Nanobody design against a Myb-like domain-containing protein

The target is a Myb-like domain-containing protein from Pentapetalae.

Target sequence: MTKVWFSTYPAIPQLRRKKLPWTREEEEKLKEGFQMYSSLNEKSIPWKNILDYGESVFQKGRTPMDLKDKWRNICKGSLKL

Starting nanobody: QVQLVESGGGSVQPGESLRLSCQASGRDLDVIYMAWYRQAPGKQRELVARIDAFGSTTYGDSAWGRFTISRDNTRNTVYLQMTSLNVEDTAVYYCNGRFSSGDPSDRVYDYWGRGTQVTVSS

Here is the predicted structure of the unmutated complex.
């Protein structure tokens, strides 16, 4: 289980892309997908399905975790338990 | 362990209005959605209205145009405003909530209230 070829070339300094802010279009697509998919899976929110649903709108490079994180930020203000 | 407690049920005459309330309490969970269902004797439980964490609403066919779901996040309360009630609206109305743990397990929990009776009769 040693498949490390890490040092075959130097670390290339690349400009780290800053996380782009969510656009209004992306937020609306997230809301739409959430409404569509949030009741379908008994055990979890299917973030991958929501991402795939909005593929043409979500910024390239968004992940299921990015969608979850955005949803959680919105949830912090929606219901206090 | 979230508790959902309904209130506002009762007996009314056709044409009158009622507002149902559902207050949520318990552990800190992320809201996926909260909803009202109803079940009349001999019928299957049906969705009346649902409101999700983004505020998007969904209404069942029986509620269209007459009922409004709303949420007060400062009181952890969801309401169902019912107007133009008729005898076919007689049922037990149940609050339902779907929540996420928010930890890495990302578990989903469904909770139900015990229901509140709404009776419409002349």
């Amino acid at each position: 289980m040693t498949k490390v070829w890490f040092s075959t070339y130097p670390a290339i300094p690349q400009l780290r892309r800053k996380k782009l802010p969510w656009t209004r279009e992306e937020e609306e697509k997230l809301k739409e997908g959430f409404q569509m998919y949030s009741s379908l899976n008994e055990k979890s929110i299917p973030w991958k399905n929501i991402l795939d649903y909005g593929e043409s709108v979500f910024q390239k490079g968004r992940t299921p975790m990015d969608l979850k994180d955005k949803w959680r930020n919105i949830c912090k203000g929606s219901l206090k338990l | 362990q979230v508790q959902l407690v309904e209130s506002g049920g009762g007996s009314v005459q056709p044409g009158e209005s009622l507002r149902l309330s559902c207050q949520a309490s318990g552990r800190d969970l992320d809201v996926i959605y909260m909803a009202w269902y109803r079940q009349a004797p001999g019928k299957q439980r049906e969705l009346v209205a649902r409101i999700d964490a983004f505020g998007s609403t969904t209404y069942g066919d029986s509620a269209w145009g007459r009922f409004t779901i709303s949420r007060d996040n400062t009181r952890n309360t969801v309401y169902l405003q019912m107007t133009s009630l008729n005898v076919e609206d007689t049922a037990v109305y149940y609050c339902n909530g779907r929540f996420s743990s928010g930890d890495p397990s990302d578990r989903v929990y469904d909770y139900w209230g015990r229901g509140t009776q709404v009776t419409v009769s002349s």

Every structure and binding outcome here comes from prediction, and nothing has been measured.

1. L29→F and D30→M, both in the binder's CDR1, come out ahead in the prediction. D30 lies against target W71 and forms a salt bridge with target R72. Methionine gives up the charge pair but lays its flexible, nonpolar chain along target W71, R72 and C75. Position 29 only grazes target L81 with either side chain. The broader packing may explain the gain, though neither change is tested alone. Both are carried forward.

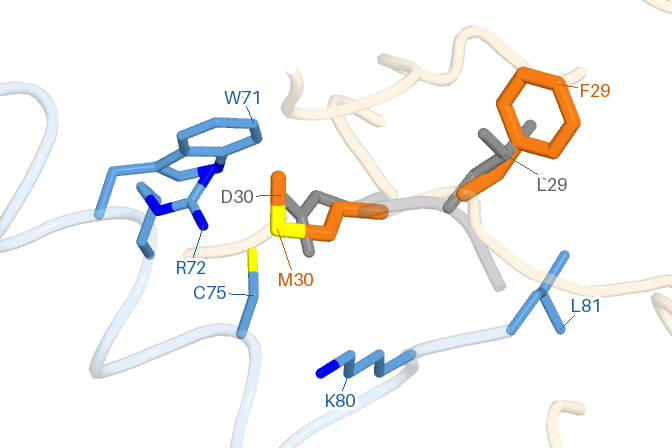
D30→M and L29→F beside target W71, R72, C75 and L81, with old side chains in gray, new ones in orange and target residues in blue. Each close-up shows one of several predicted models, with close polar atoms joined by dashes; the text goes by what most predictions agree on, which may be fewer bonds.

2. With D28→V in CDR1 and D52→K in CDR2, predicted affinity falls sharply. In the best design so far, D28 makes a backbone-to-backbone hydrogen bond with target L81, and D52 rests against target F34. The variant cannot be placed reliably, so its contacts are unknown. A long, positive lysine may fit poorly beside that aromatic ring, but the valine could share the blame. Neither change is kept.

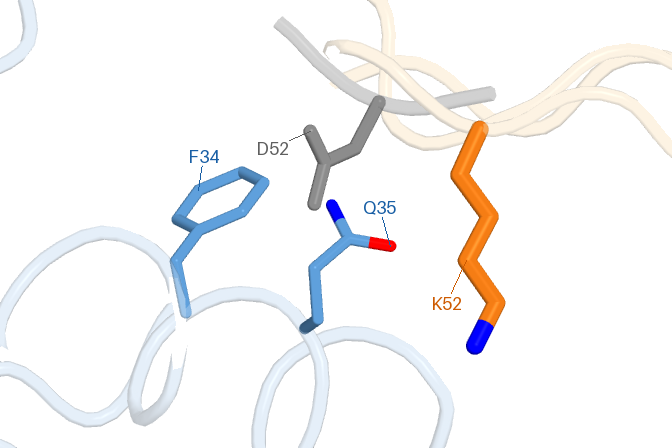
D52→K with target F34 and Q35.

3. The CDR1 pair F29→Y and V31→N underperforms in silico and is dropped. Y29 brushes target L79 as well as L81, N31 sits against target L79 as valine does, and binder M34 gains contact with the same leucine. The contacts show no clear loss. Both changes add polarity beside target leucines, which may prefer nonpolar partners.

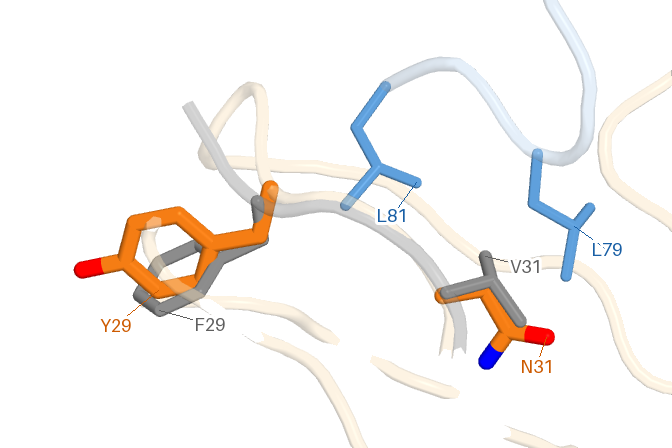
V31→N and F29→Y with target L79 and L81.

4. Combining R27→I and D28→W in CDR1, F54→Q in CDR2 and V108→K in CDR3 gives a poorer predicted binder, which is set aside. Before the changes, R27 and D28 lie by target L81, V108 contacts target K43 and S44, and F54 nestles among L30, K31, F34, W71 and I74 on the target's helices. No dependable binding mode emerges afterward. Putting polar glutamine into that largely hydrophobic pocket is a plausible cause, but the other changes may contribute.

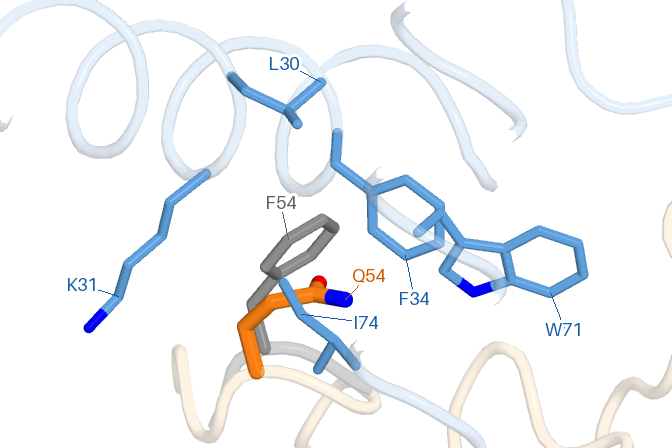
F54→Q, overlaid on the earlier design's pose, with target L30, K31, F34, W71 and I74.

5. On its own, D52→P in CDR2 is predicted to be harmful. Aspartate leans on target F34, whereas the proline variant has no well-defined position on the target. Proline removes a backbone NH and restricts the chain, so it may distort the loop that presents binder F54. D52 stays.

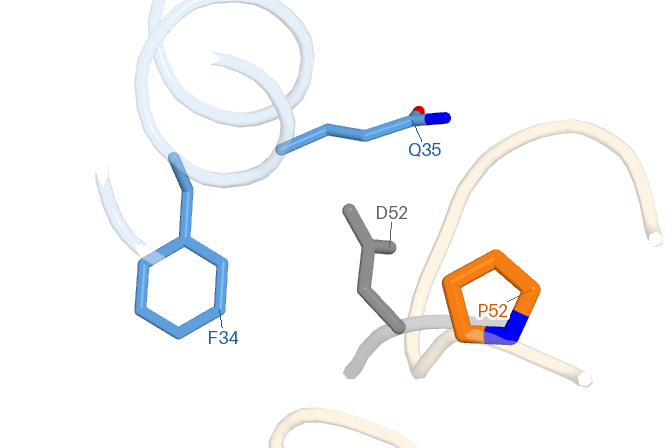
D52→P with target F34 and Q35.

6. The variant with M30→D, V31→F and Y33→F in CDR1 and D106→G in CDR3 outperforms the best design so far in silico. D30 regains its salt bridge with target R72. F31 offers target L79 a larger hydrophobic surface and adds a backbone hydrogen bond to target W71, while F33 keeps tyrosine's contact with target S39. G106 loses the salt bridge to target K68 and only skims target K43 and S44. Binder R98 also shifts its hydrogen bonding from the backbone of target N41 and E42 to that of L40. No single change can take the credit, but the gain comes despite losing both the methionine packing and the D106 charge pair. All four are carried forward.

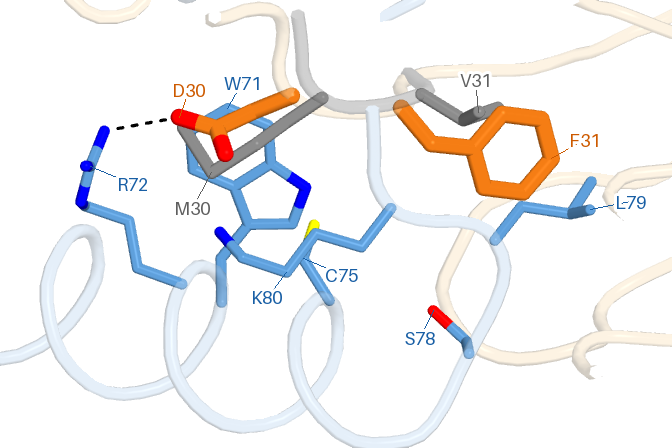
M30→D and V31→F with target W71, R72, C75 and L79.

7. D52→Q in CDR2 with G102→P in CDR3 comes out far behind in the prediction and is discarded. D52 touches target F34 and G102 just reaches target R72, but the variant's placement is too uncertain to assign contacts. Glutamine may be too long for its site, or proline may forbid a CDR3 shape that glycine allows.

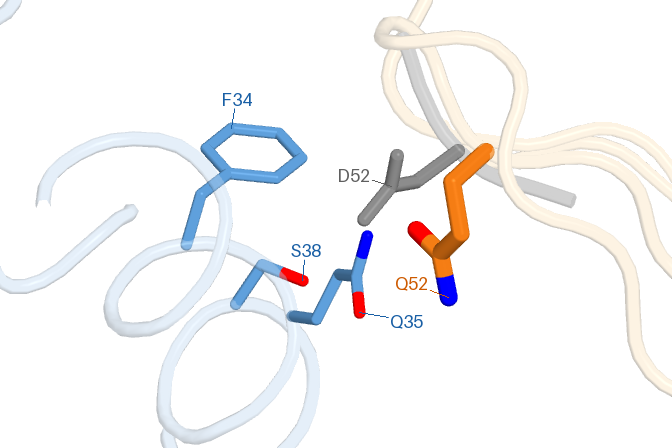
D52→Q with target F34, Q35 and S38.

8. A53→S in CDR2 is predicted to be helpful. Alanine contacts target F34. Serine keeps that contact, reaches target W71 and forms a hydrogen bond with it. Meanwhile, binder F31 loses its backbone hydrogen bond to that tryptophan, and binder S100 no longer lies against it. Since this is the only change, the gain belongs to serine, probably because it adds a hydrogen-bonding hydroxyl with little extra bulk. The variant becomes the best design so far.

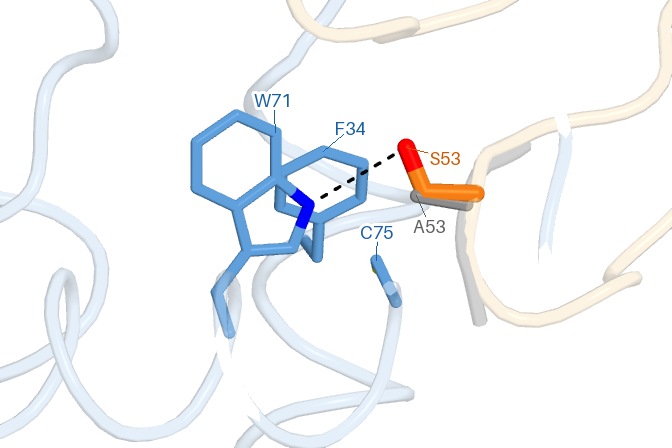
A53→S with target F34, W71 and C75.

9. R50→T, F54→N and T57→Q in CDR2, together with R98→H in CDR3, make a much poorer predicted binder, and none is kept. Beforehand, R50 lightly touches target S39, F54 fills the helical pocket, the T57 backbone bonds to target Q35, and R98 hydrogen-bonds to the backbone of target S38, S39 and L40. The variant yields no trustworthy complex. Asparagine lacks phenylalanine's hydrophobic surface and histidine lacks arginine's reach, so either could matter, though neither is isolated.

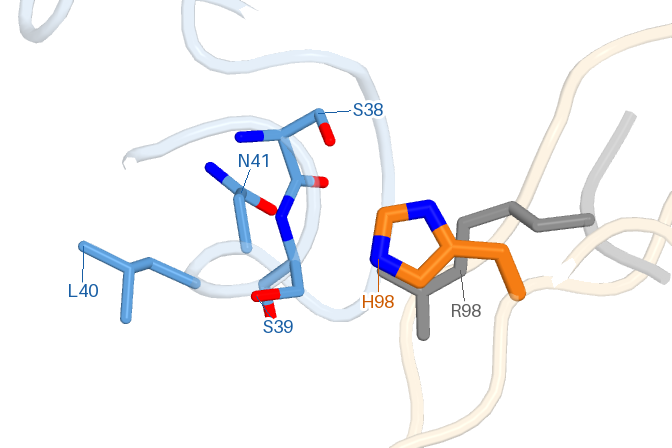
R98→H with target S38, S39, L40 and N41.

10. After the single CDR3 change F99→P, predicted affinity falls steeply. F99 packs against L81, the target's last residue, and with proline the model finds no convincing way to bind. The cost could come from losing the aromatic ring, from constraining the backbone next to binder R98, or from both. F99 is retained.

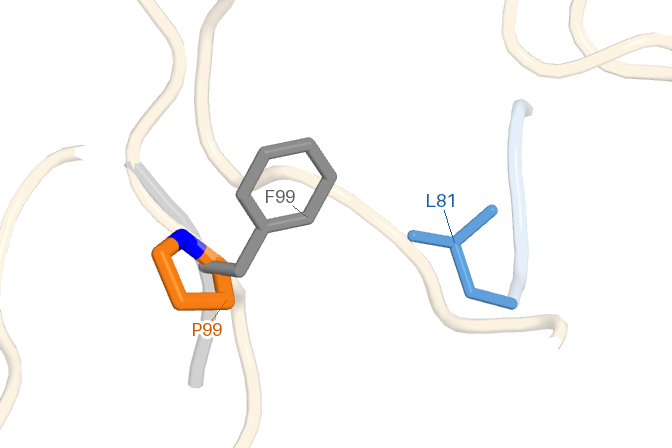
F99→P, overlaid on the earlier design's pose, with target L81.

11. F54→L in CDR2 underperforms in silico. Leucine reaches the same target residues as phenylalanine, namely L30, K31, F34, W71 and I74, although elsewhere binder F29 loses its packing with target L81. Hydrophobic character alone therefore seems insufficient here, and the larger, flat ring probably fits better among target F34 and W71. Phenylalanine stays.

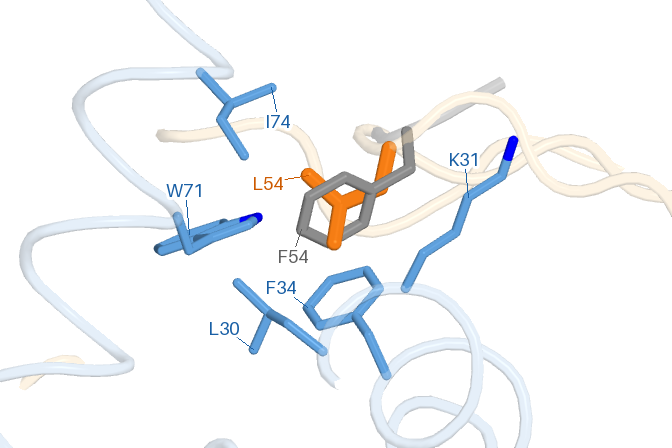
F54→L with target L30, K31, F34, W71 and I74.

12. Pairing F31→Y in CDR1 with S53→L in CDR2 is predicted to be very harmful, and neither is adopted. Y31 still meets target L79. L53 gives up the hydrogen bond to target W71 and the contact with target F34, lying instead against target W71, I74 and C75. Binder D30 and S100 gain some packing, but framework N73 loses its hydrogen bonds to the backbone of target G77 and L79, and binder F29 stops packing against target L81. The bulkier leucine may shift the binder away from the target's tail, although the tyrosine could also play a part.

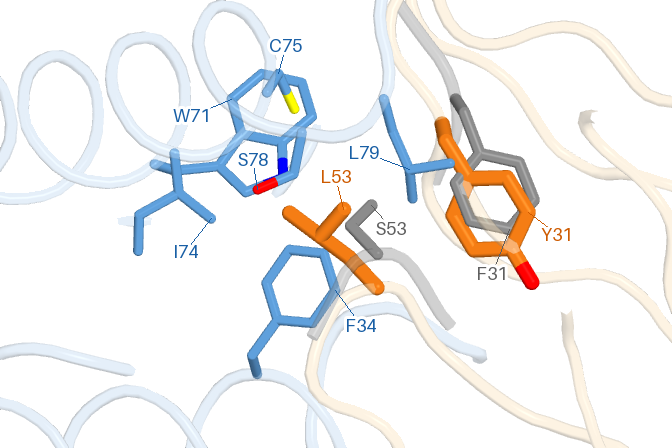
S53→L and F31→Y with target F34, W71, I74, C75 and L79.

13. With D28→P and F29→H in CDR1, S53→Y in CDR2 and R98→V in CDR3, the variant lands far behind in the prediction and is dropped. The original residues make hydrogen bonds across the site: D28 and F29 to target L81, S53 to target W71, and R98 to the target backbone from S38 to L40. Their replacements cannot be located with confidence. With all the CDRs altered at once, the loss cannot be traced to one change.

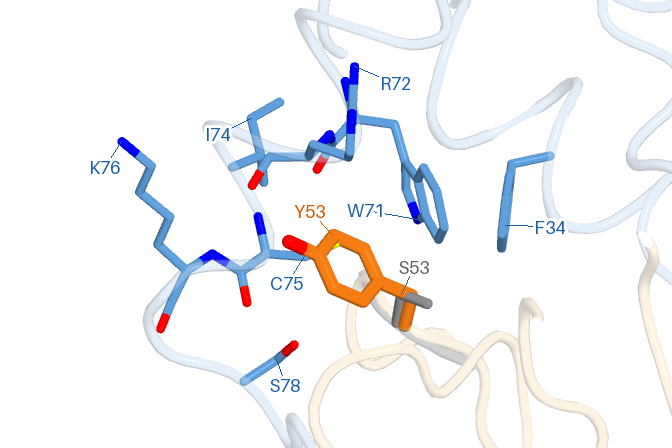
S53→Y, overlaid on the earlier design's pose, with target F34, W71, I74 and C75.

14. R50→K in CDR2 is predicted to be harmless, with no clear gain either. Arginine makes only glancing contact with target S39, while lysine keeps the positive charge and forms a hydrogen bond to it. That bond may do little more than replace one with water. The best design so far keeps R50.

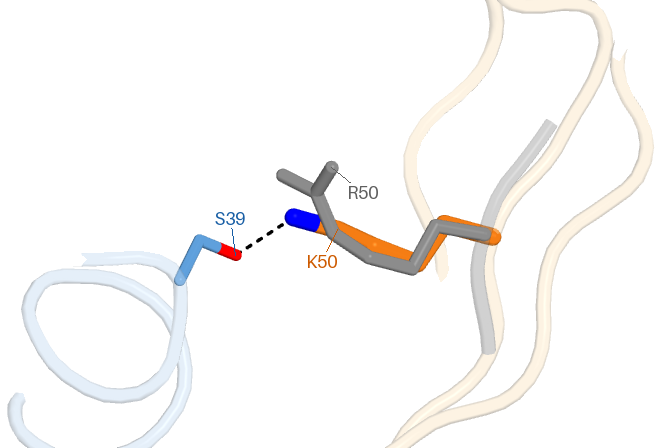
R50→K with target S39.

15. G26→T, D28→Q and F29→L in CDR1, plus T58→G in CDR2, cause a large fall in predicted affinity. None of the new residues holds a lasting contact with the target. The backbone bonds from positions 28 and 29 to target L81 disappear, as does the packing of framework V2 and A24 around it. Target Q35 loses its hydrogen bonds to binder positions 57 and 58. Binder R98 gains a bond to the backbone of target N41, which apparently cannot offset loosening two separate regions. The changes are not kept.

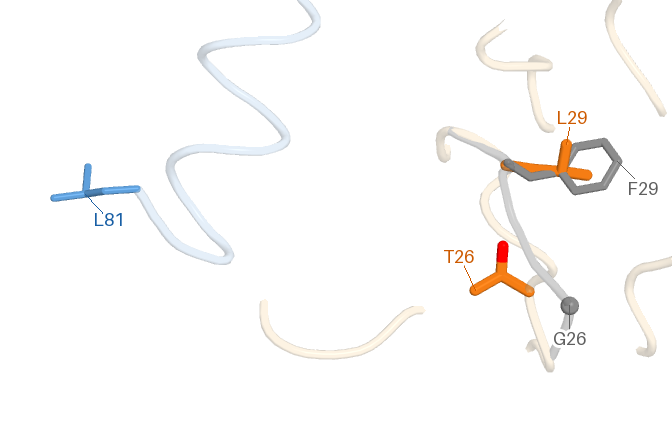
F29→L and G26→T with target L81.

16. The adjacent CDR2 changes S53→Y and F54→V underperform by a wide margin in silico and are discarded. S53 bonds to target W71 and F54 occupies the pocket beside it, whereas the variant settles into no reliable arrangement. Tyrosine may crowd position 53 while valine underfills the pocket, a reading consistent with the earlier variants at both positions.

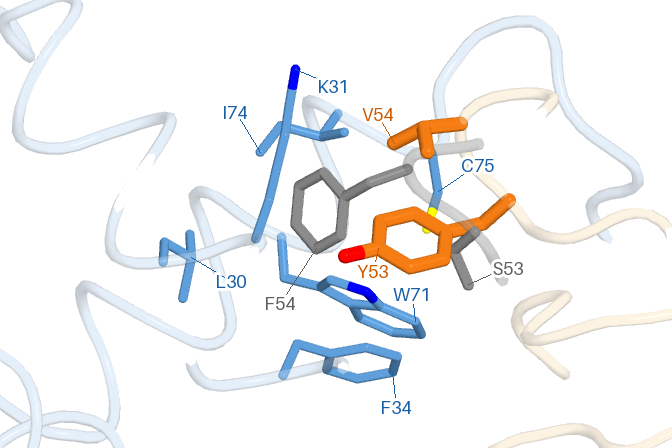
S53→Y and F54→V with target L30, K31, F34, W71, I74 and C75.

The best design overall is variant 8, which differs from the start by L29→F, V31→F, Y33→F, A53→S and D106→G. It is a far better predicted binder than the starting nanobody, and its modelled interface carries moderate confidence.

Final nanobody: QVQLVESGGGSVQPGESLRLSCQASGRDFDFIFMAWYRQAPGKQRELVARIDSFGSTTYGDSAWGRFTISRDNTRNTVYLQMTSLNVEDTAVYYCNGRFSSGDPSGRVYDYWGRGTQVTVSS

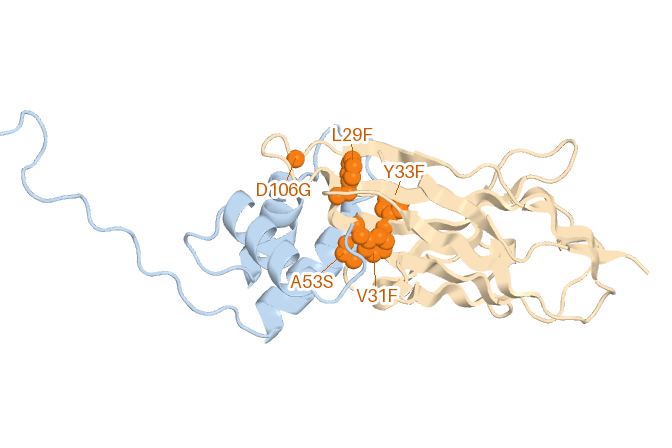
The whole final complex, with the target in pale blue, the binder in pale orange and side chains that differ from the start as orange spheres.

The predictions favor a binder whose CDR2 fits closely against target F34 and W71. Single changes support phenylalanine over leucine at 54, serine over alanine at 53, and aspartate over proline at 52. Around target L79 and L81, they favor nonpolar side chains, here binder F29, F31 and F99, together with backbone hydrogen bonds from positions 28 and 29 and support from the framework. Binder R98 reaching the target backbone at S38 to L40, and T57 and T58 bonding to target Q35, also look worth preserving, although the evidence for these and for CDR1 comes only from combined changes.

The predictions argue against proline at binder positions 52 and 99 and a smaller side chain at 54. Less directly, they disfavor bulk at 53 and polar replacements at 29, 31 and 54. A polar contact is no guarantee of value: the new hydrogen bond at 50 brings no clear predicted benefit, and the best design does without the salt bridge at 106.